The target is a DUF4442 domain-containing protein.

Target sequence: MLILTPSKVKFAGTAGIKFEALEEHSSVLSLKNRFWVQNHIKGVHACGMALLAETATGSVIGMNVPDSCIPLLKSMTVEYLKVAKGDLKGVATLDEEQRRLIRESEKGELVVPVKITDSEGKEPIRATMLWAWIPRTRKAKAE

Starting minibinder sequence: SEEELEELLEELVREGREIAEEFNAPVRMIVPLDEDRQLEAVIDYNPYTGRLRVRIFDKNGVLLIEREVEN

This is the structural model for those sequences.
Amino acid sequence: MLILTPSKVKFAGTAGIKFEALEEHSSVLSLKNRFWVQNHIKGVHACGMALLAETATGSVIGMNVPDSCIPLLKSMTVEYLKVAKGDLKGVATLDEEQRRLIRESEKGELVVPVKITDSEGKEPIRATMLWAWIPRTRKAKAE
Amino acid sequence: SEEELEELLEELVREGREIAEEFNAPVRMIVPLDEDRQLEAVIDYNPYTGRLRVRIFDKNGVLLIEREVEN
Repeated sequence: MLILTPSKVKFAGTAGIKFEALEEHSSVLSLKNRFWVQNHIKGVHACGMALLAETATGSVIGMNVPDSCIPLLKSMTVEYLKVAKGDLKGVATLDEEQRRLIRESEKGELVVPVKITDSEGKEPIRATMLWAWIPRTRKAKAE
Repeated sequence: SEEELEELLEELVREGREIAEEFNAPVRMIVPLDEDRQLEAVIDYNPYTGRLRVRIFDKNGVLLIEREVEN
């Protein structure tokens, strides 16, 4: 159950990111590869691929975080391995144990696996997305 | 070329700032240019001041650009 802020949704849409599927165990997103995206010297594609990875991982973890908690991106590292060919696809996943950890803990952190591939099936980037979840507003455990 | 490298450095500063401001999180961007050259952009966030700092290093750890970002 992910609640995206209006600014984050607008930013992802402006970058050309499209949600293809969103479930508790996976997210599948796409990013169109425009002329500027294909030329790393112009730089736009570098930011777009990072955003694709962030959006994919944030979406799937958000489907699992309890309503009493809020997900936060704790840190990211992006390695730009090669120039992307064609459109991009981002797939983030959470297995059953990872989903249980998120749902059963009042707080925690987890590297959410994500794979970014181009039209040739190659990985133009490797992204490490460390997410955390914390109580939404020190929401009291009204007991 | 050198001109292309300078454009890339400025683009990395802009892109790194944009990402960090949007997500308010530490970011590392690693950009191999070829077998012999690499750029590493480190964008960090000072939680006490709320300021962002972008530093870009070559593969030997030499600082190429440093920019400070205020909200």

Every structure and binding effect described here comes from computational prediction, and none has been measured.

With the starting design as our template, we begin with E18F, and predicted affinity is lower. Glu18, in the binder's first helix, rests against the target's Phe11. A second aromatic ring might seem a natural partner, but the mutant has no reliably modelled pose, so we cannot see what the ring does.

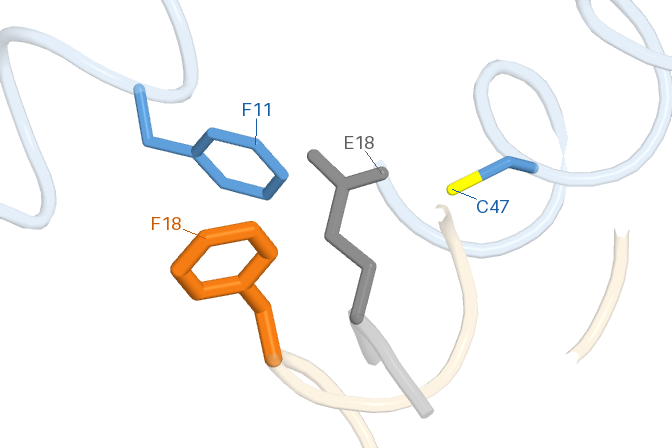
E18F is laid onto the template's pose near Phe11 and Cys47, with the old side chain in gray, the new one in orange and target residues in blue. Here and below, any dashes link polar atoms that lie close in one sampled model; the discussion ignores those that don't recur across predictions.

Next comes F23H/I30V, which scores below the template. In the loop after the helix, the binder's Phe23 touches the target's Lys8, Leu51, Glu54 and Leu73. Histidine hydrogen-bonds to Glu54 and reaches the target's Met76, but gives up the lysine and both leucines. On the binder's first strand, Val30 keeps the contacts of Ile30. Elsewhere, binder Glu11 gains a hydrogen bond to target His40, while binder Glu18 leaves Phe11. Lost hydrophobic packing may outweigh the new polar bonds, though we cannot separate the two substitutions.

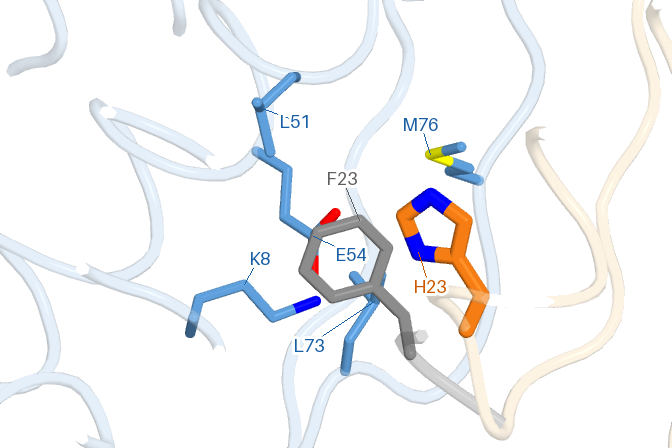
F23H is shown among the target's Lys8, Leu51, Glu54, Leu73 and Met76.

The mutant E18D/P26R underperforms the template in silico. Aspartate shortens the side chain that meets the target's Phe11. Arginine replaces a loop proline that lies against the target's Ser75 and forms a backbone hydrogen bond with its Met76. Shorter reach or a looser loop could be responsible, but the binder's placement is too uncertain to tell.

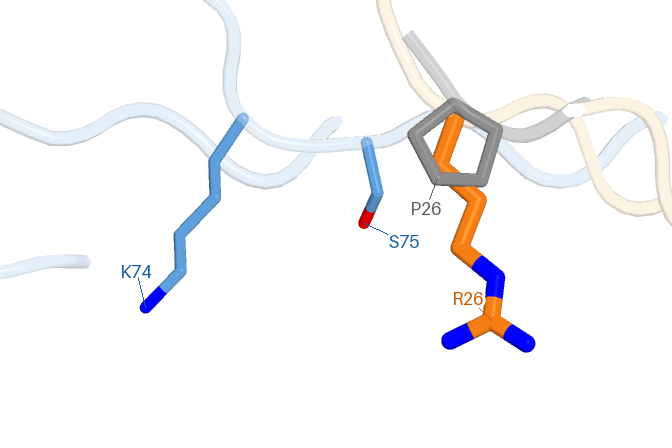
P26R appears beside the target's Lys74 and Ser75.

With I30P, predicted binding is far weaker. The binder's Ile30 touches the target's Glu79 and makes backbone hydrogen bonds with its Val78 and Tyr80, pairing one strand with another. No dependable pose emerges for the mutant. Proline lacks a backbone amide hydrogen and fits poorly within a strand, so it probably breaks that pairing.

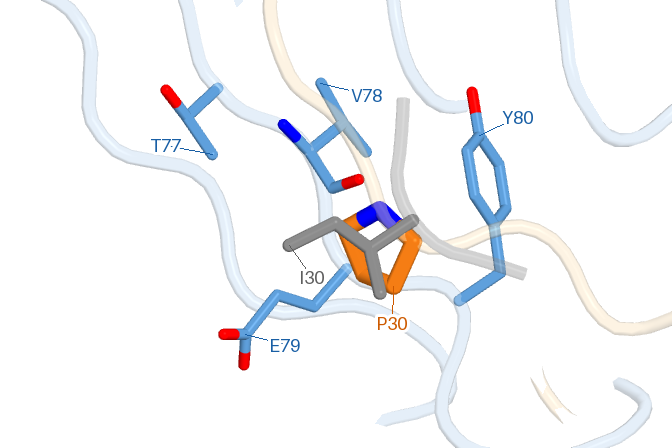
I30P is overlaid on the template's pose along the target's Thr77, Val78, Glu79 and Tyr80.

What about E22G? It scores far below the template. Glu22, at the end of the binder's first helix, leans on the target's Phe11. Glycine has no side chain to offer the ring and tends to loosen helices. Either effect could matter, although the modelled complex is too doubtful to confirm them.

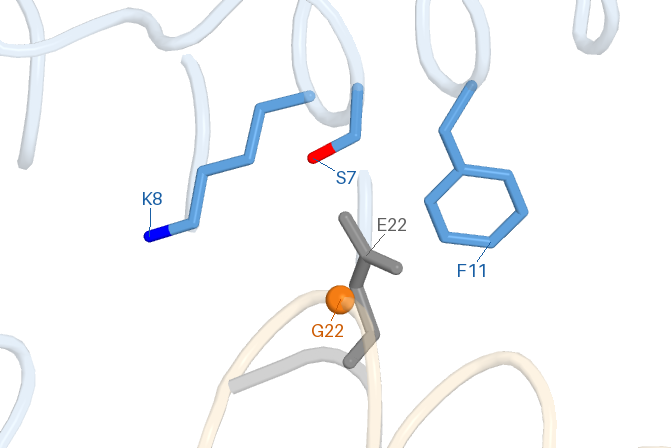
E22G is shown with the target's Ser7, Lys8 and Phe11.

We turn to E18L, and predicted affinity is much lower. Leucine suits a helix and might be expected to take over the glutamate's contact with the target's Phe11, yet the binder cannot be placed with confidence. Together with E18F, this suggests that a hydrophobic neighbor is not reason enough to make a position hydrophobic.

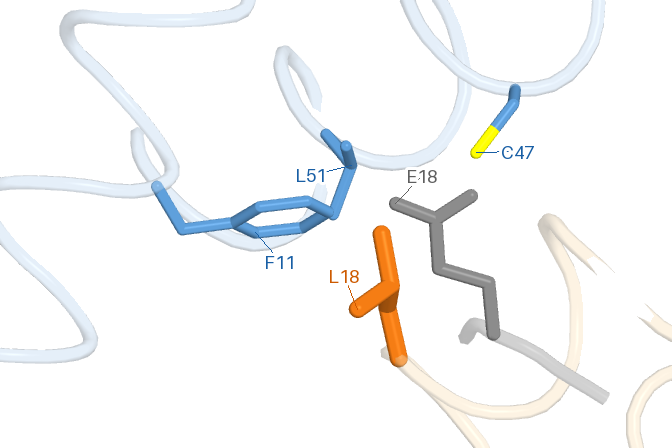
E18L is superimposed on the template's pose near the target's Phe11, Cys47 and Leu51.

Now take E22N/R51K, for which predicted binding is far stronger. The binder's Asn22 still meets the target's Phe11, while position 51, on the binder's third strand, has no lasting target contact as either arginine or lysine. The pose shifts: binder Glu15 gains the target's Ile41, and binder Glu18 leaves Phe11 and now lies against the target's Cys47. A shorter, neutral side chain at position 22 may let the helix settle differently, but neither substitution is tested alone, so the credit belongs to the pair. Both are carried forward in the new template.

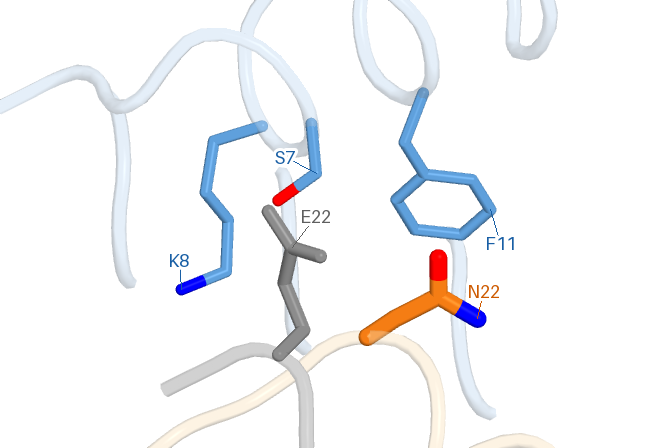
E22N is shown with the target's Ser7, Lys8 and Phe11.

On this background, E18Y scores far below the template. A bulky ring replaces the glutamate beside the target's Cys47, and the mutant yields no trustworthy pose. As with phenylalanine and leucine, losing a flexible, charged side chain may be the cost, though the contacts do not establish why.

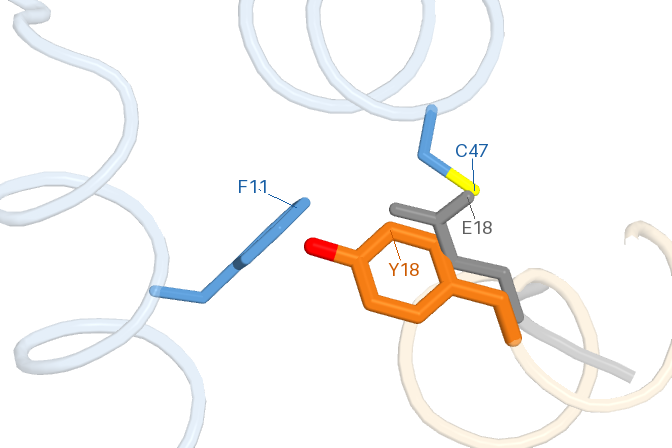
E18Y is laid onto the template's pose beside the target's Phe11 and Cys47.

In the binder's loop, N24Q/A25L gives much lower predicted affinity. Asn24 has no consistent partner on the target, whereas Ala25 tucks against the target's Leu73. Leucine may be too large for that spot, or the loop may depend on asparagine for its shape. The mutant's position is unresolved, leaving both explanations open.

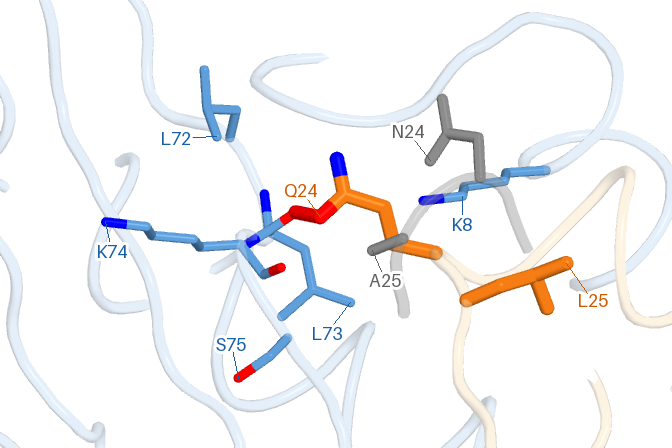
N24Q/A25L appears with the target's Lys8, Leu72, Leu73, Lys74 and Ser75.

The pair L8A/V27D underperforms the template by a wide margin in silico. Leu8 on the binder's helix contacts the target's His40, and Val27 on the binder's first strand contacts the target's Met76. Alanine trims away reach, while aspartate puts a charge beside a nonpolar side chain. Both are plausible penalties, but we have no credible pose and neither substitution on its own.

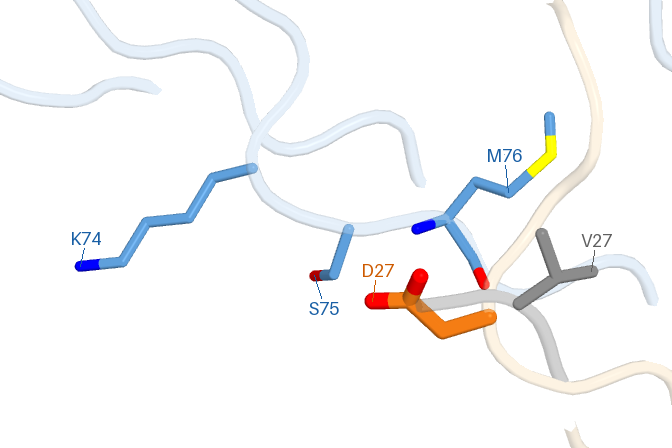
V27D is overlaid on the template's pose near the target's Lys74, Ser75 and Met76.

Further along that strand, M29V makes predicted binding much weaker. The binder's Met29 lies against the target's Tyr80, and methionine is generally a good partner for an aromatic ring. The short, branched valine may not reach as well, an inference we cannot check because the mutant's pose is uncertain.

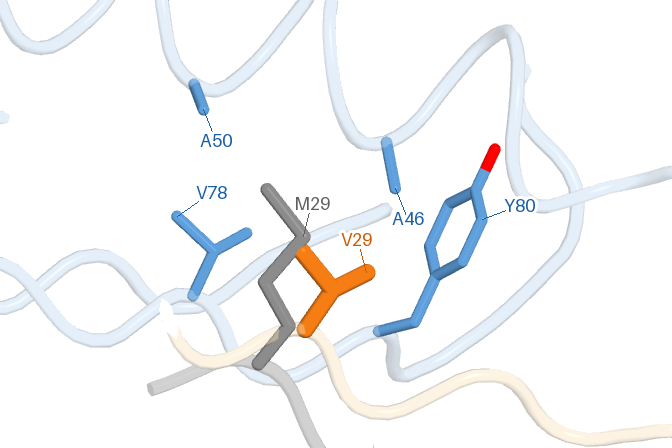
M29V is shown with the target's Ala46, Ala50, Val78 and Tyr80.

Back in the loop we have F23I, and predicted affinity is higher. In the template, the binder's Phe23 touches the target's Ala50, Leu51, Glu54 and Met76. Isoleucine keeps all but Ala50, so added contacts do not explain the gain. Perhaps a more compact side chain fits this patch more comfortably while remaining hydrophobic, unlike the earlier histidine. Ile23 joins Asn22 and Lys51 in the template.

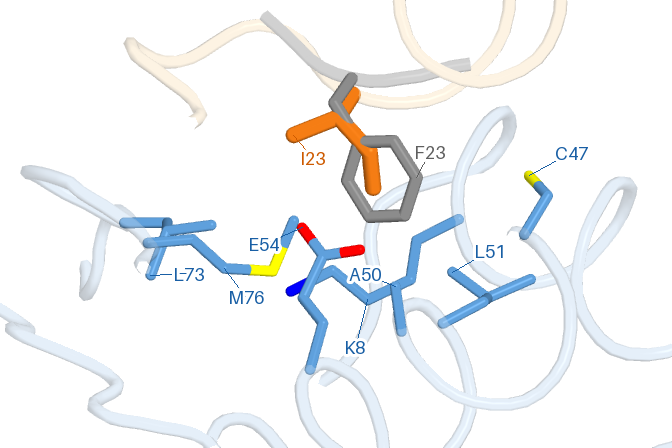
F23I sits among the target's Lys8, Cys47, Ala50, Leu51, Glu54, Leu73 and Met76.

Then comes I23F/M29Q, which scores far below the template. It restores the ring near the target's Leu51, Glu54 and Met76, and replaces the methionine against the target's Tyr80 with a polar amide. Phe23 is compatible with a well-defined pose in the previous template, but this mutant has none. That points to an added cost from glutamine, perhaps because position 29 needs nonpolar character as well as length.

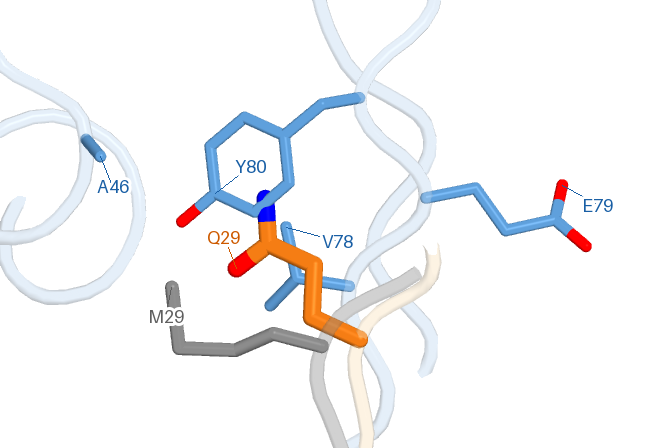
M29Q is superimposed on the template's pose by the target's Ala46, Val78, Glu79 and Tyr80.

For I30R, predicted binding is weaker. Like isoleucine, the binder's Arg30 makes backbone hydrogen bonds with the target's Val78 and Tyr80 and touches its Glu79. We might expect a salt bridge to that glutamate, but none appears. The unchanged contacts leave the drop unexplained, although isoleucine's preference for strands may contribute.

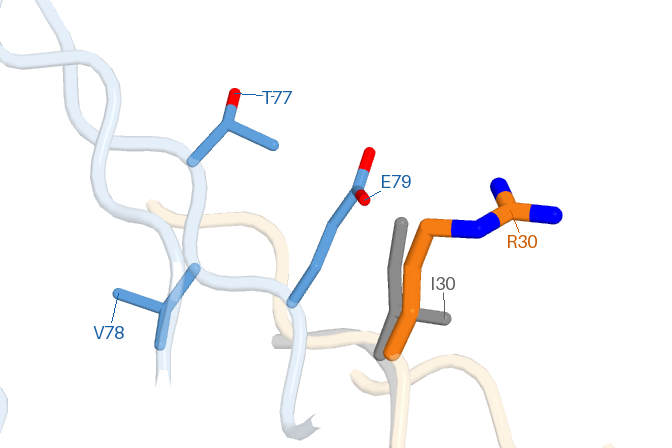
I30R appears alongside the target's Thr77, Val78 and Glu79.

Taken alone, A25L underperforms the template heavily in silico. Where the binder's Ala25 fits against the target's Leu73, leucine leaves us without a reliable model of the complex. This time the binder's Asn24 is untouched, so leucine is enough to cause the loss, probably by crowding the loop against the target.

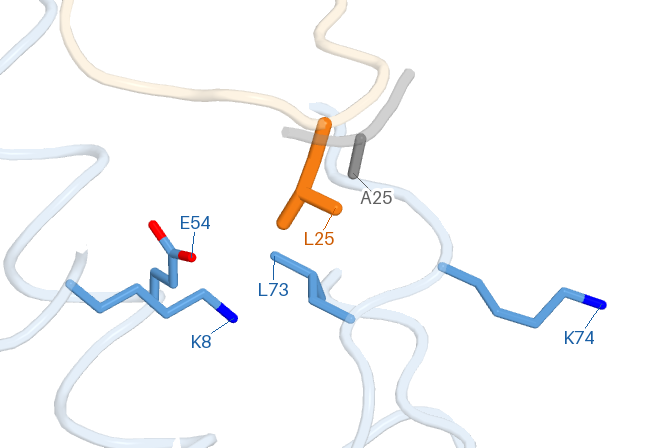
A25L is shown near the target's Lys8, Glu54, Leu73 and Lys74.

With E18P/I19V, predicted affinity is far lower. In the template, both of these helix residues rest on the target's Cys47. Proline is likely to distort the helix, and valine offers less nonpolar surface than isoleucine. The mutant has no clear placement, and we cannot apportion the effect.

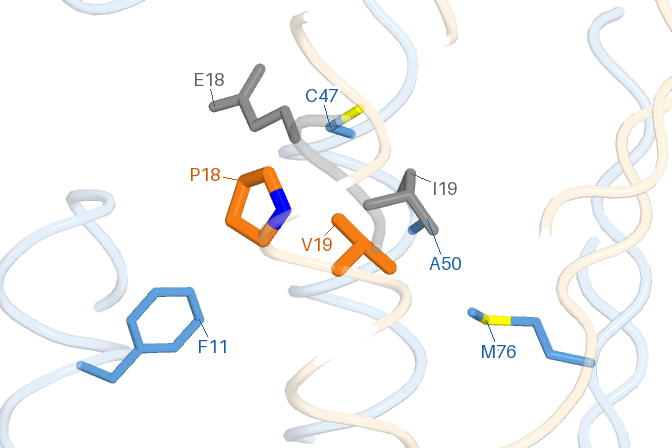
E18P/I19V is drawn with the target's Phe11, Cys47, Ala50 and Met76.

The mutant M29I/I30R scores below the template. The binder's Ile29 keeps the contact with the target's Tyr80 and adds one with its Val78, while Arg30 preserves the strand pairing and the contact with target Glu79. Since I30R alone also scores lower, we can say only that the extra packing does not rescue it.

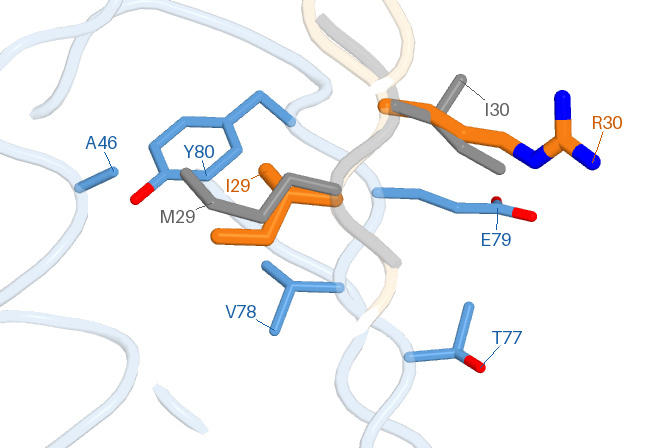
M29I/I30R appears with the target's Ala46, Thr77, Val78, Glu79 and Tyr80.

The best design, then, carries E22N/F23I/R51K. Its interface is modelled with confidence, and its predicted binding is far stronger than that of the starting design.

Final sequence: SEEELEELLEELVREGREIAENINAPVRMIVPLDEDRQLEAVIDYNPYTGKLRVRIFDKNGVLLIEREVEN

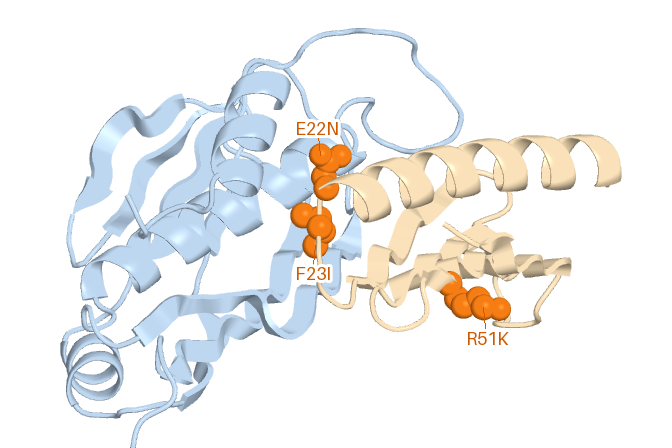
The whole final complex shows the target in pale blue and the binder in pale orange, with the side chains of E22N/F23I/R51K as orange spheres.

So what does this target want? The predictions favor a binder that pairs with its strand, using backbone hydrogen bonds from binder Pro26, Arg28 and Ile30 to target Met76, Val78 and Tyr80. Nonpolar binder side chains support that pairing: Val27 meets Met76, while Met29, Val31 and Pro32 gather around Tyr80. Just beyond, binder Glu35 forms a salt bridge with target Lys42.

They also favor a helix alongside, with binder Leu8 and Glu11 at target His40, binder Leu12 and Glu15 at target Ile41, and binder Glu18 and Ile19 at target Cys47. Binder Asn22, introduced together with Lys51, meets target Phe11. In the connecting loop, the preference is for a compact hydrophobic residue at position 23, facing the target's Leu51, Glu54 and Met76, and a small one at position 25, facing its Leu73.

On the binder, the predictions argue against proline or arginine at position 30, glycine at 22, bulk at 25, a short or polar side chain at 29, and aromatic or hydrophobic replacements for Glu18.